Mutating an antibody Fv against a Bacillus MerR-type protein

We start with an antibody Fv whose heavy chain (HC) and light chain (LC) sit against a largely helical surface of the target, an HTH merR-type domain-containing protein from Bacillus. Every structure and outcome here is computed, and none comes from a measurement.

The target sequence is: MDSYKLTKSDVIKIFNTTKETLRFYEEKGLVQPKVGKNNYRLYGNEDLQRISQIFFCKDMGFSIEEIDLVINKRNIINNMNTRI

The starting design is: VH: QVQLLESGGKLVKPGGSLRLSCAASGFTSDPILEIWIRQAPGKGLEWISYIHLFLDVIIYADSLMGRFTISRDNAKNSLYLQMNSLRTEDTAVYYCARYTEVFTPRNPFTPVMNHWGQGTLVTVSS VL: DIVMTQSPLSLPVTPGEPASISCRSSQSLLKENGRQYLEWYLQKPGQSPQLLIYLVSNRFSGVPDRFSGSGSGTDFTLKISRVEAEDAGVYYCMQASGKRITFGGGTKVEIK

Folding the sequences together gives this model.
């Protein structure tokens, strides 16, 4: 099982998406990539899985509002579970 | 060694009820979808329902008319199908399946329906 | 619901010869991002279905390279370049491009 550290450019190619879409997801808190050297976004396995899930949901016809609601709920729960 | 194992299939009379179970073992991550699919003897595959675990929503095939209910027990990592008002045309092998993500060199986390159980036979007969 | 129509219903094949199976959808499976959630399965006698092809043309892990998928929009094809005895069974296409999953009616491949 390999760990990914992909640039924004890599993610755009893999998912056939745009920088605008990735910025939108980041601004909404749907994806939170780490910030690397020179302010580069670095996408790890969790980020790529989240992006894949979001795209699959959208491709199946679920709205971004439905996705946003679920992800915001999970972010709150995860933050509570990782506070130590 | 991942495994999906259906159970609960048996002979029931028309009008009866039956609950099927699907136990998952060996999986290290949650699927995208947990799915029920059936196959009547000598016939093709028919999707019944799924739970979208990411969105926490349930979708059913139109043809079931509210007679079947899908549910999940997270603690037991098990999927269920409650079947009511059974009819002879519900006679089938019932499979559970998972839509999960696979790693590929070109497309990490690609969604595919790559896991199927062995099936459990439900016979509805007088 | 998206209707998936397979042809032929039955396909007798001499070992070593090619086979071709057609699948048509009642509406385009193409998404804005270029993806088409079209998969192919083989169900061997007495077994559960097994995944062969995902996203139209990608072979799943362990699937021999004699299997190939192609197509776009509403017309899709599974080809077997040299059929072997172990390839006998029923082939299904499936779409997951909408909220409801649908399968084709199946194509039975028989080895003569």
């Amino acid at each position: 099982m390999d760990s990914y550290k992909l640039t924004k450019s890599d993610v755009i190619k893999i998912f056939n998406t745009t920088k605008e879409t990735l910025r939108f997801y980041e601004e909404k808190g749907l994806v939170q990539p780490k910030v690397g050297k020179n302010n580069y976004r670095l996408y790890g396995n969790e980020d790529l899985q989240r992006i894949s899930q979001i795209f699959f949901c959208k491709d199946m016809g679920f709205s971004i509002e439905e996705i946003d609601l679920v992800i915001n709920k999970r972010n709150i729960i995860n933050n509570m579970n990782t506070r130590i | 060694q991942v495994q999906l194992l259906e159970s609960g299939g048996k002979l029931v009379k028309p009008g009866g009820s039956l609950r099927l179970s699907c136990a998952a073992s060996g999986f290290t991550s949650d699927p995208i979808l947990e799915i029920w699919i059936r196959q009547a003897p000598g016939k093709g595959l028919e999707w019944i329902s799924y739970i979208h675990l990411f969105l926490d929503v349930i979708i059913y095939a139109d043809s079931l008319m509210g007679r079947f209910t899908i549910s999940r027990d997270n603690a037991k990592n098990s999927l269920y199908l409650q079947m009511n008002s059974l009819r002879t045309e519900d006679t089938a092998v019932y499979y559970c399946a998972r839509y999960t993500e696979v790693f590929t060199p070109r497309n990490p986390f690609t969604p595919v329906m790559n896991h199927w159980g062995q099936g459990t036979l439900v016979t509805v007969s007088s | 619901d998206i209707v998936m129509t397979q042809s032929p219903l039955s396909l007798p094949v001499t070992p070593g010869e090619p086979a071709s199976i057609s699948c048509r959808s009642s509406q385009s499976l193409l998404k804005e991002n270029g993806r088409q959630y079209l998969e192919w399965y083989l169900q061997k006698p007495g077994q559960s279905p097994q995944l062969l092809i995902y996203l139209v043309s990608n072979r799943f892990s362990g699937v021999p390279d004699r299997f190939s998928g192609s197509g776009s929009g509403t017309d899709f094809t599974l080809k077997i370049s040299r059929v072997e005895a172990e390839d006998a069974g029923v082939y299904y296409c499936m779409q997951a491009s909408g909220k409801r999953i649908t399968f084709g009616g199946g194509t039975k491949v028989e080895i003569k």

Numbering runs sequentially along each chain, and residues without an HC or LC label belong to the target. The second HC loop lies over C57, F62 and I67. The first and third HC loops meet at F56, and the third continues toward Q49 and Y4. The light chain approaches around D59 and M60. We compare each variant with the baseline, meaning the best design so far.

We begin with HC H52F, which in this model appears to leave binding no better and no worse. The histidine rests against C57, while phenylalanine also reaches F56, M60 and F62, and LC K99 picks up a salt bridge to E66. A hydrophobic ring looks suited to these neighbors, but the extra contacts bring no clear benefit, so the histidine stays.

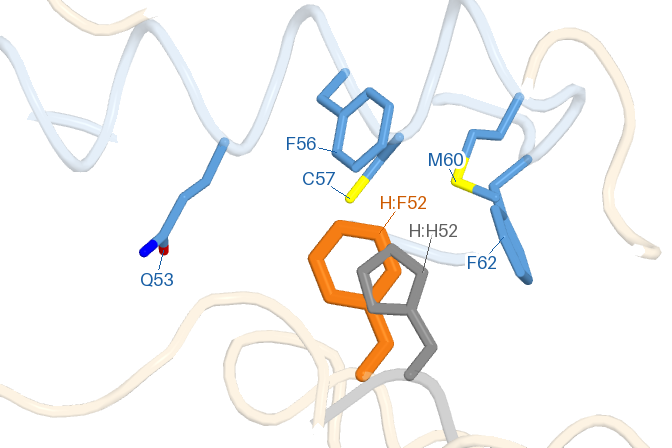
HC H52F beside F56, C57, M60 and F62, with the old side chain in gray, the new one in orange and target residues in blue. Here and below, any dashes link polar atoms that lie close in one sampled model; a bond that most other predictions lack is treated as absent in the text.

The LC S97M/K99R variant should bind more tightly than the baseline, according to the prediction. Like the lysine, LC R99 lies against F62 and forms a backbone hydrogen bond with M60, but it adds a hydrogen bond to the G61 backbone and a salt bridge to E66. LC M97 only grazes the target, much as the serine does. Elsewhere, HC L33 meets M60 and LC R35 engages F15 and F55, while HC F103 leaves Y4 and LC K31 loses its hydrogen bond to D59.

Arginine's broad, charged tip can serve several partners at once, which may be the explanation, but we cannot separate the two mutations. Both go into the new baseline.

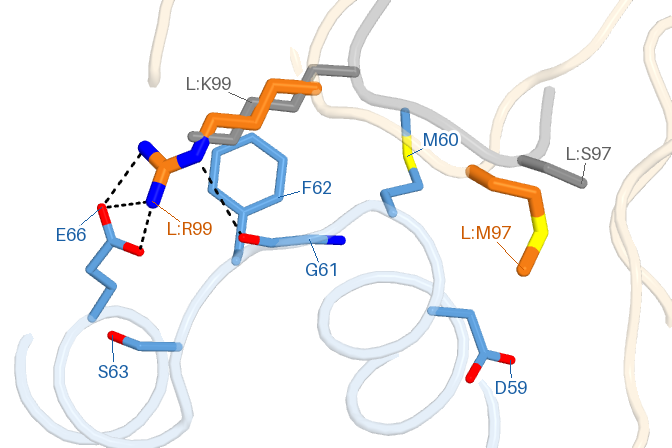
LC S97M/K99R with target residues D59, M60, G61, F62 and E66.

For LC R35P, the model suggests lower affinity than before. The arginine forms a salt bridge with D59, hydrogen bonds to the F15 backbone and leans on F55, whereas proline merely brushes D59. The damage spreads along the loop: LC N33 loses its hydrogen bonds to N16 and D59, and LC Y37 loses its own to D59. Proline removes the charge and probably distorts the backbone too. We keep the arginine.

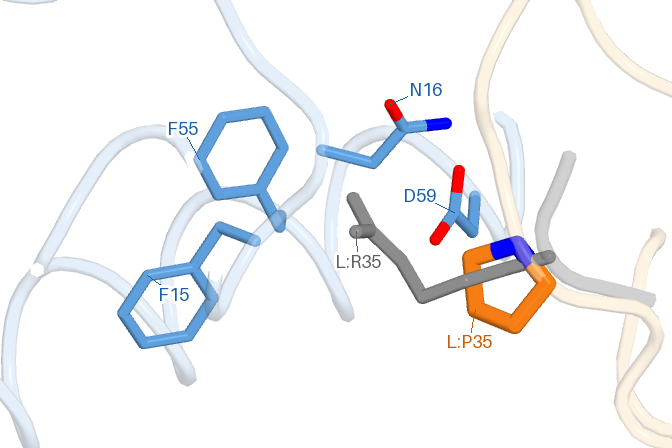
LC R35P near target residues F15, N16, F55 and D59.

If LC Y37R is tested, it is expected to come out ahead of the baseline. Both side chains lie against F56 and D59, but the tyrosine's hydrogen bond to D59 becomes a salt bridge. LC K31 also gains hydrogen bonds to the backbone of K58 and D59, and HC L33 reaches F56. Arginine seems to suit a spot where an aromatic ring adjoins an acid, offering its stem to one and its charge to the other. This becomes the baseline.

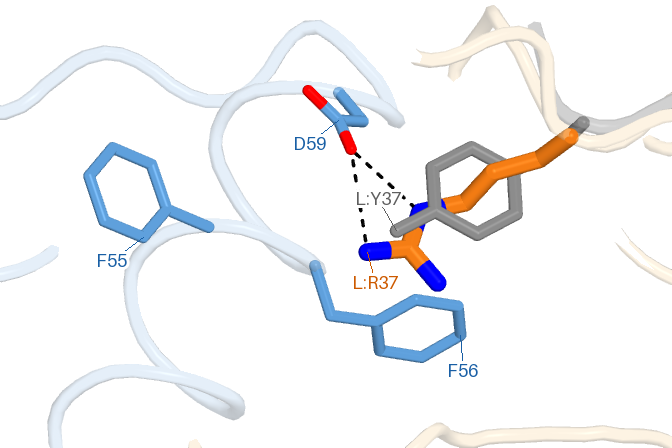
LC Y37R alongside target residues F55, F56 and D59.

With LC G98D, the modeled complex suggests essentially unchanged binding. Glycine has only glancing contact with D59 and M60, and aspartate only with M60, while HC F54 slips away from I67. The new charge finds no partner on the target, and the position is perhaps too peripheral to matter much. The glycine stays.

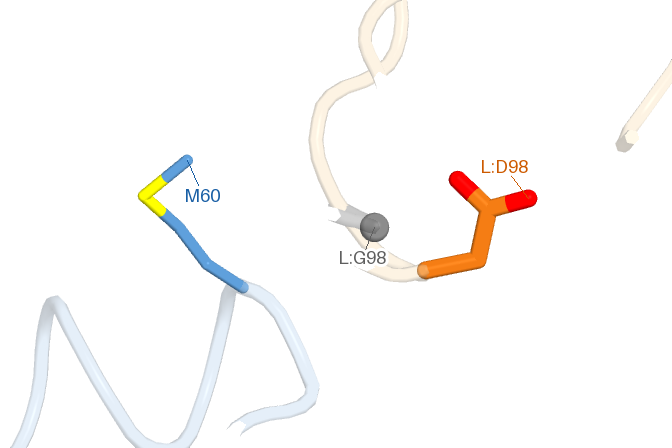
LC G98D next to target residue M60.

In this model, HC F109Y appears neither to help nor to hurt binding. Either ring nestles against N45, L48 and Q49, and the backbone hydrogen bond to S52 persists, though contact with M1 goes. The added hydroxyl makes no new bond to the target, so the shared ring likely does the work. The baseline is unchanged.

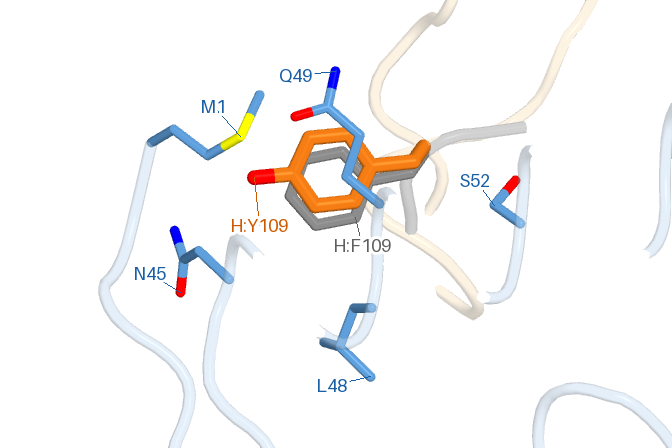
HC F109Y among target residues M1, N45, L48, Q49 and S52.

The HC P111G variant is predicted to bind less tightly than the baseline. Proline sits against F56, which glycine can hardly reach. HC L55 gains V70, but HC E101 loses its hydrogen bond to Q49, HC F103 loses M1 and HC F54 loses I67. Removing the ring plausibly costs both nonpolar surface and loop stiffness, and we keep the proline.

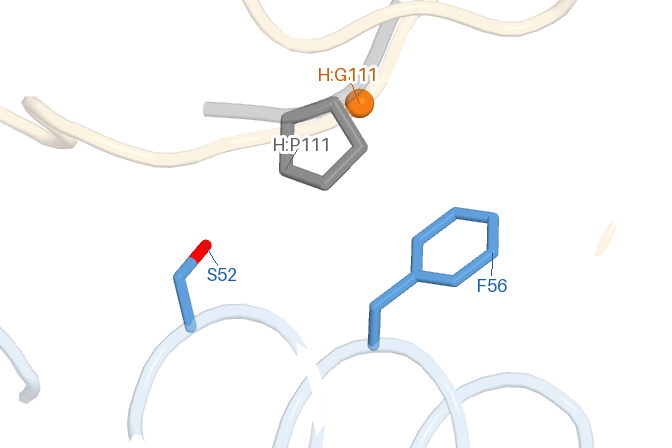
HC P111G with target residues S52 and F56.

At the same position, the model suggests that HC P111I leaves affinity about where it is. Isoleucine preserves the F56 contact and adds S52 and Q53. HC E101 gains a hydrogen bond to Q53, while other HC contacts with I67, F62 and M1 drop away. Taken with the glycine result, this suggests that nonpolar bulk against F56 matters more than proline's particular rigidity. With no clear gain, proline remains.

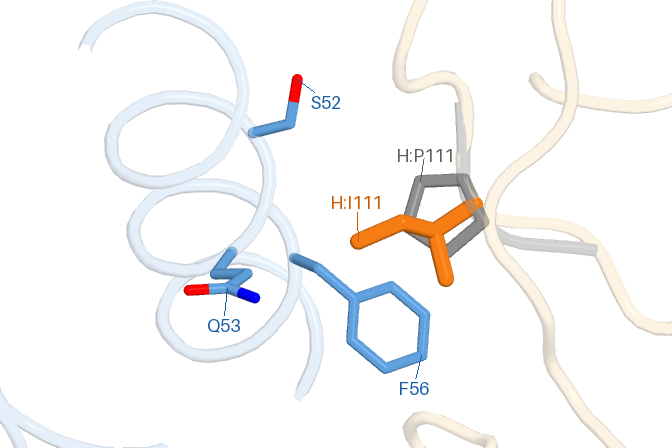
HC P111I with target residues S52, Q53 and F56.

Put to the test, HC H52I/F54Y is expected to fall far behind the baseline. Isoleucine touches C57 just as histidine does. The larger change is at HC position 54, where phenylalanine contacts R50, Q53, C57, I67 and I71 and makes a backbone hydrogen bond to R74. Tyrosine only skims Q53 and R74. HC L55 also loses C57 and F62, and HC L33 loses M60.

A hydroxyl may be hard to accommodate in this largely hydrophobic patch, displacing the loop, but the branched isoleucine could contribute as well. Neither mutation is kept.

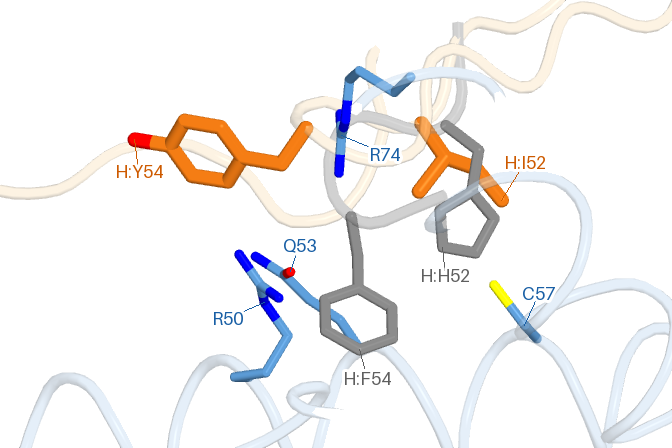
HC H52I/F54Y near R50, Q53, C57 and R74, with the old binder laid onto the new pose.

The modeled complex suggests that HC E101Y makes little difference to binding. Glutamate hydrogen bonds to Q49, whereas tyrosine stays against Q49 and bonds to Q53, and HC F109 gains Y4. Trading one neutral glutamine partner for another looks like an even exchange, implying that the negative charge is dispensable. We stay with glutamate.

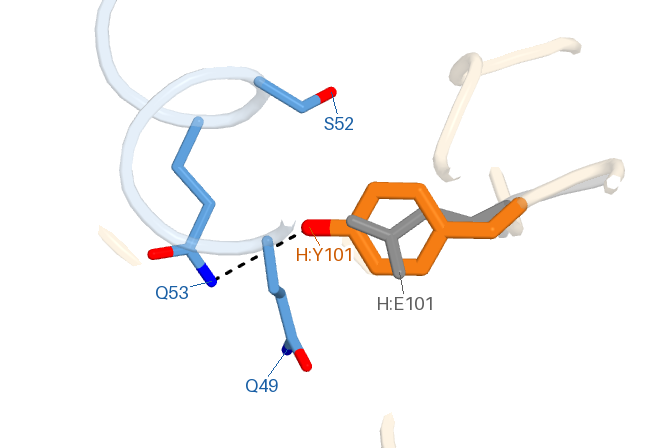
HC E101Y facing target residues Q49, S52 and Q53.

In this model, HC F54L appears to make the Fv better at binding the target. Leucine retains the Q53 contact and the backbone hydrogen bond to R74, but gives up the ring's contacts with R50, C57, I67 and I71. Meanwhile HC H52 meets F62, HC E101 gains a hydrogen bond to Q53, and HC P108 leaves Y4. The contacts alone do not explain the improvement, though a smaller side chain may let the loops settle more comfortably. Leucine joins the baseline.

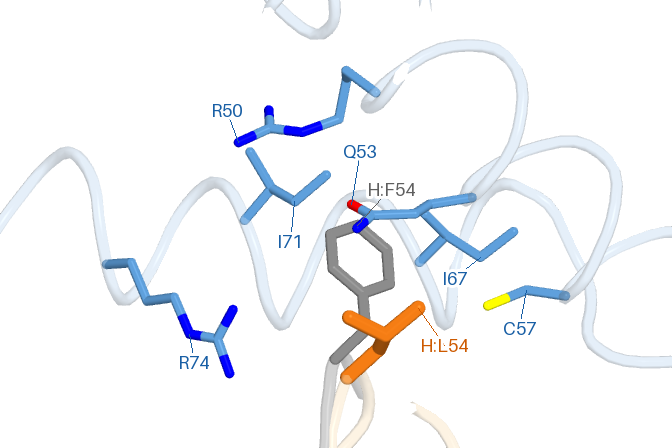
HC F54L with target residues R50, Q53, C57, I67, I71 and R74.

The HC Y99R variant is predicted to bind far less tightly than the baseline. Both residues touch F56, so the local contact tells us little. Around it, HC E101 trades its hydrogen bonds with Q49 and Q53 for bonding to S52, HC L54 loses Q53, and HC F109 gains Y4 and F15. One reading is that a charge is poorly tolerated on this side of F56, forcing the loop to rearrange. The tyrosine stays.

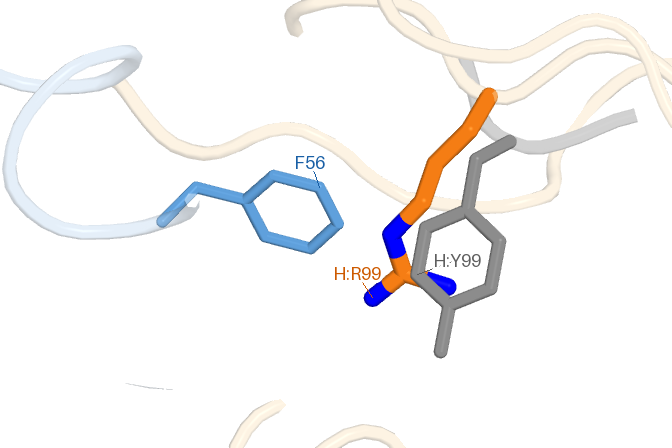
HC Y99R beside target residue F56.

For HC F103Y, the model suggests much the same affinity as before. Phenylalanine touches M1 and Y4, while tyrosine lets go of M1 and adds a hydrogen bond to its contact with Y4. The gain and loss may simply cancel, and we retain phenylalanine.

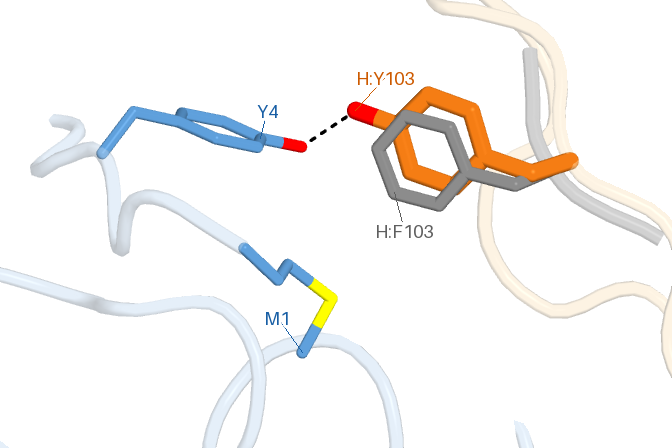
HC F103Y near target residues M1 and Y4.

If HC F109V is tested, it is expected to come out behind the baseline. The backbone hydrogen bond to S52 survives, but valine touches F15 instead of spanning M1, N45, L48 and Q49. HC E101 again loses Q49 and Q53 in favor of S52. Since tyrosine is tolerated here, the site seems to need a large side chain such as an aromatic ring. The mutation is dropped.

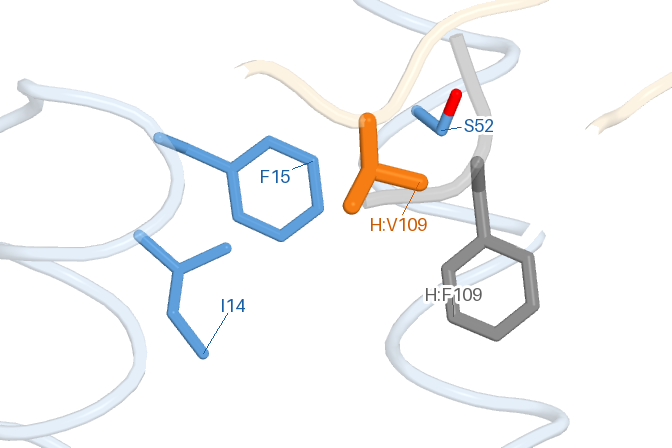
HC F109V near I14, F15 and S52, with the old binder laid onto the new pose.

The modeled complex suggests that HC L55M neither tightens nor loosens binding appreciably. Leucine covers C57, F62 and I67. Methionine keeps these and extends to E66 and V70, while HC H52 gains F56. The cost of ordering a more flexible side chain may offset its longer reach, and leucine stays.

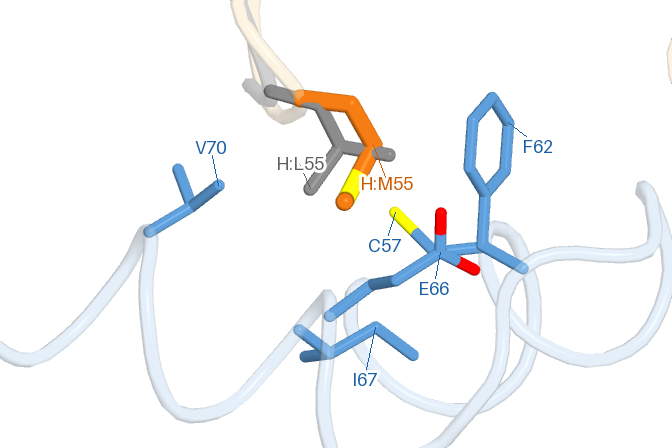
HC L55M among target residues C57, F62, E66, I67 and V70.

The best design overall therefore carries HC F54L and LC Y37R/S97M/K99R. It is predicted to bind far better than the starting design, and its interface is modeled with confidence.

Its sequence is: VH: QVQLLESGGKLVKPGGSLRLSCAASGFTSDPILEIWIRQAPGKGLEWISYIHLLLDVIIYADSLMGRFTISRDNAKNSLYLQMNSLRTEDTAVYYCARYTEVFTPRNPFTPVMNHWGQGTLVTVSS VL: DIVMTQSPLSLPVTPGEPASISCRSSQSLLKENGRQRLEWYLQKPGQSPQLLIYLVSNRFSGVPDRFSGSGSGTDFTLKISRVEAEDAGVYYCMQAMGRRITFGGGTKVEIK

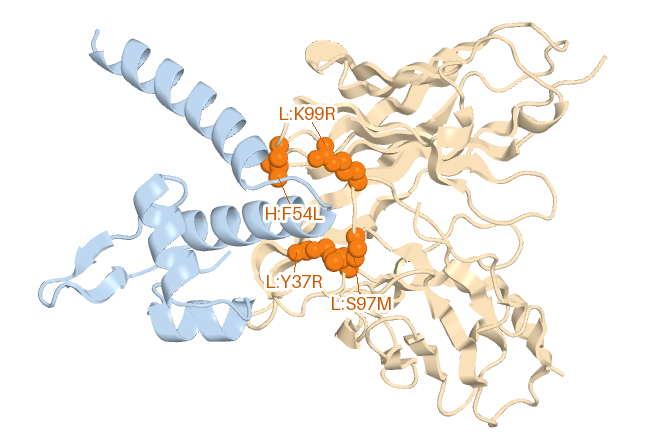
The whole final complex, with the target in pale blue, the binder in pale orange and side chains that differ from the start as orange spheres.

So what does this target want from a binder? The predictions favor hydrophobic cover over F56, C57, M60 and F62, including an aromatic ring at HC 99, proline or isoleucine at HC 111, and leucine or methionine at HC 55. They prefer leucine to phenylalanine at HC 54, and a large ring at HC 109 against L48 and Q49. On the light chain they favor positive charge facing the target's acids: arginines at LC 35 and LC 37 for D59, and probably at LC 99 for E66, although that one is seen only together with LC M97.

They argue against proline at LC 35, glycine at HC 111, valine at HC 109, and especially arginine at HC 99 or the HC H52I/F54Y pair. Extra contacts alone often bring no predicted gain. What these models favor is a side chain that fits its space, with charge placed where an opposite charge can meet it.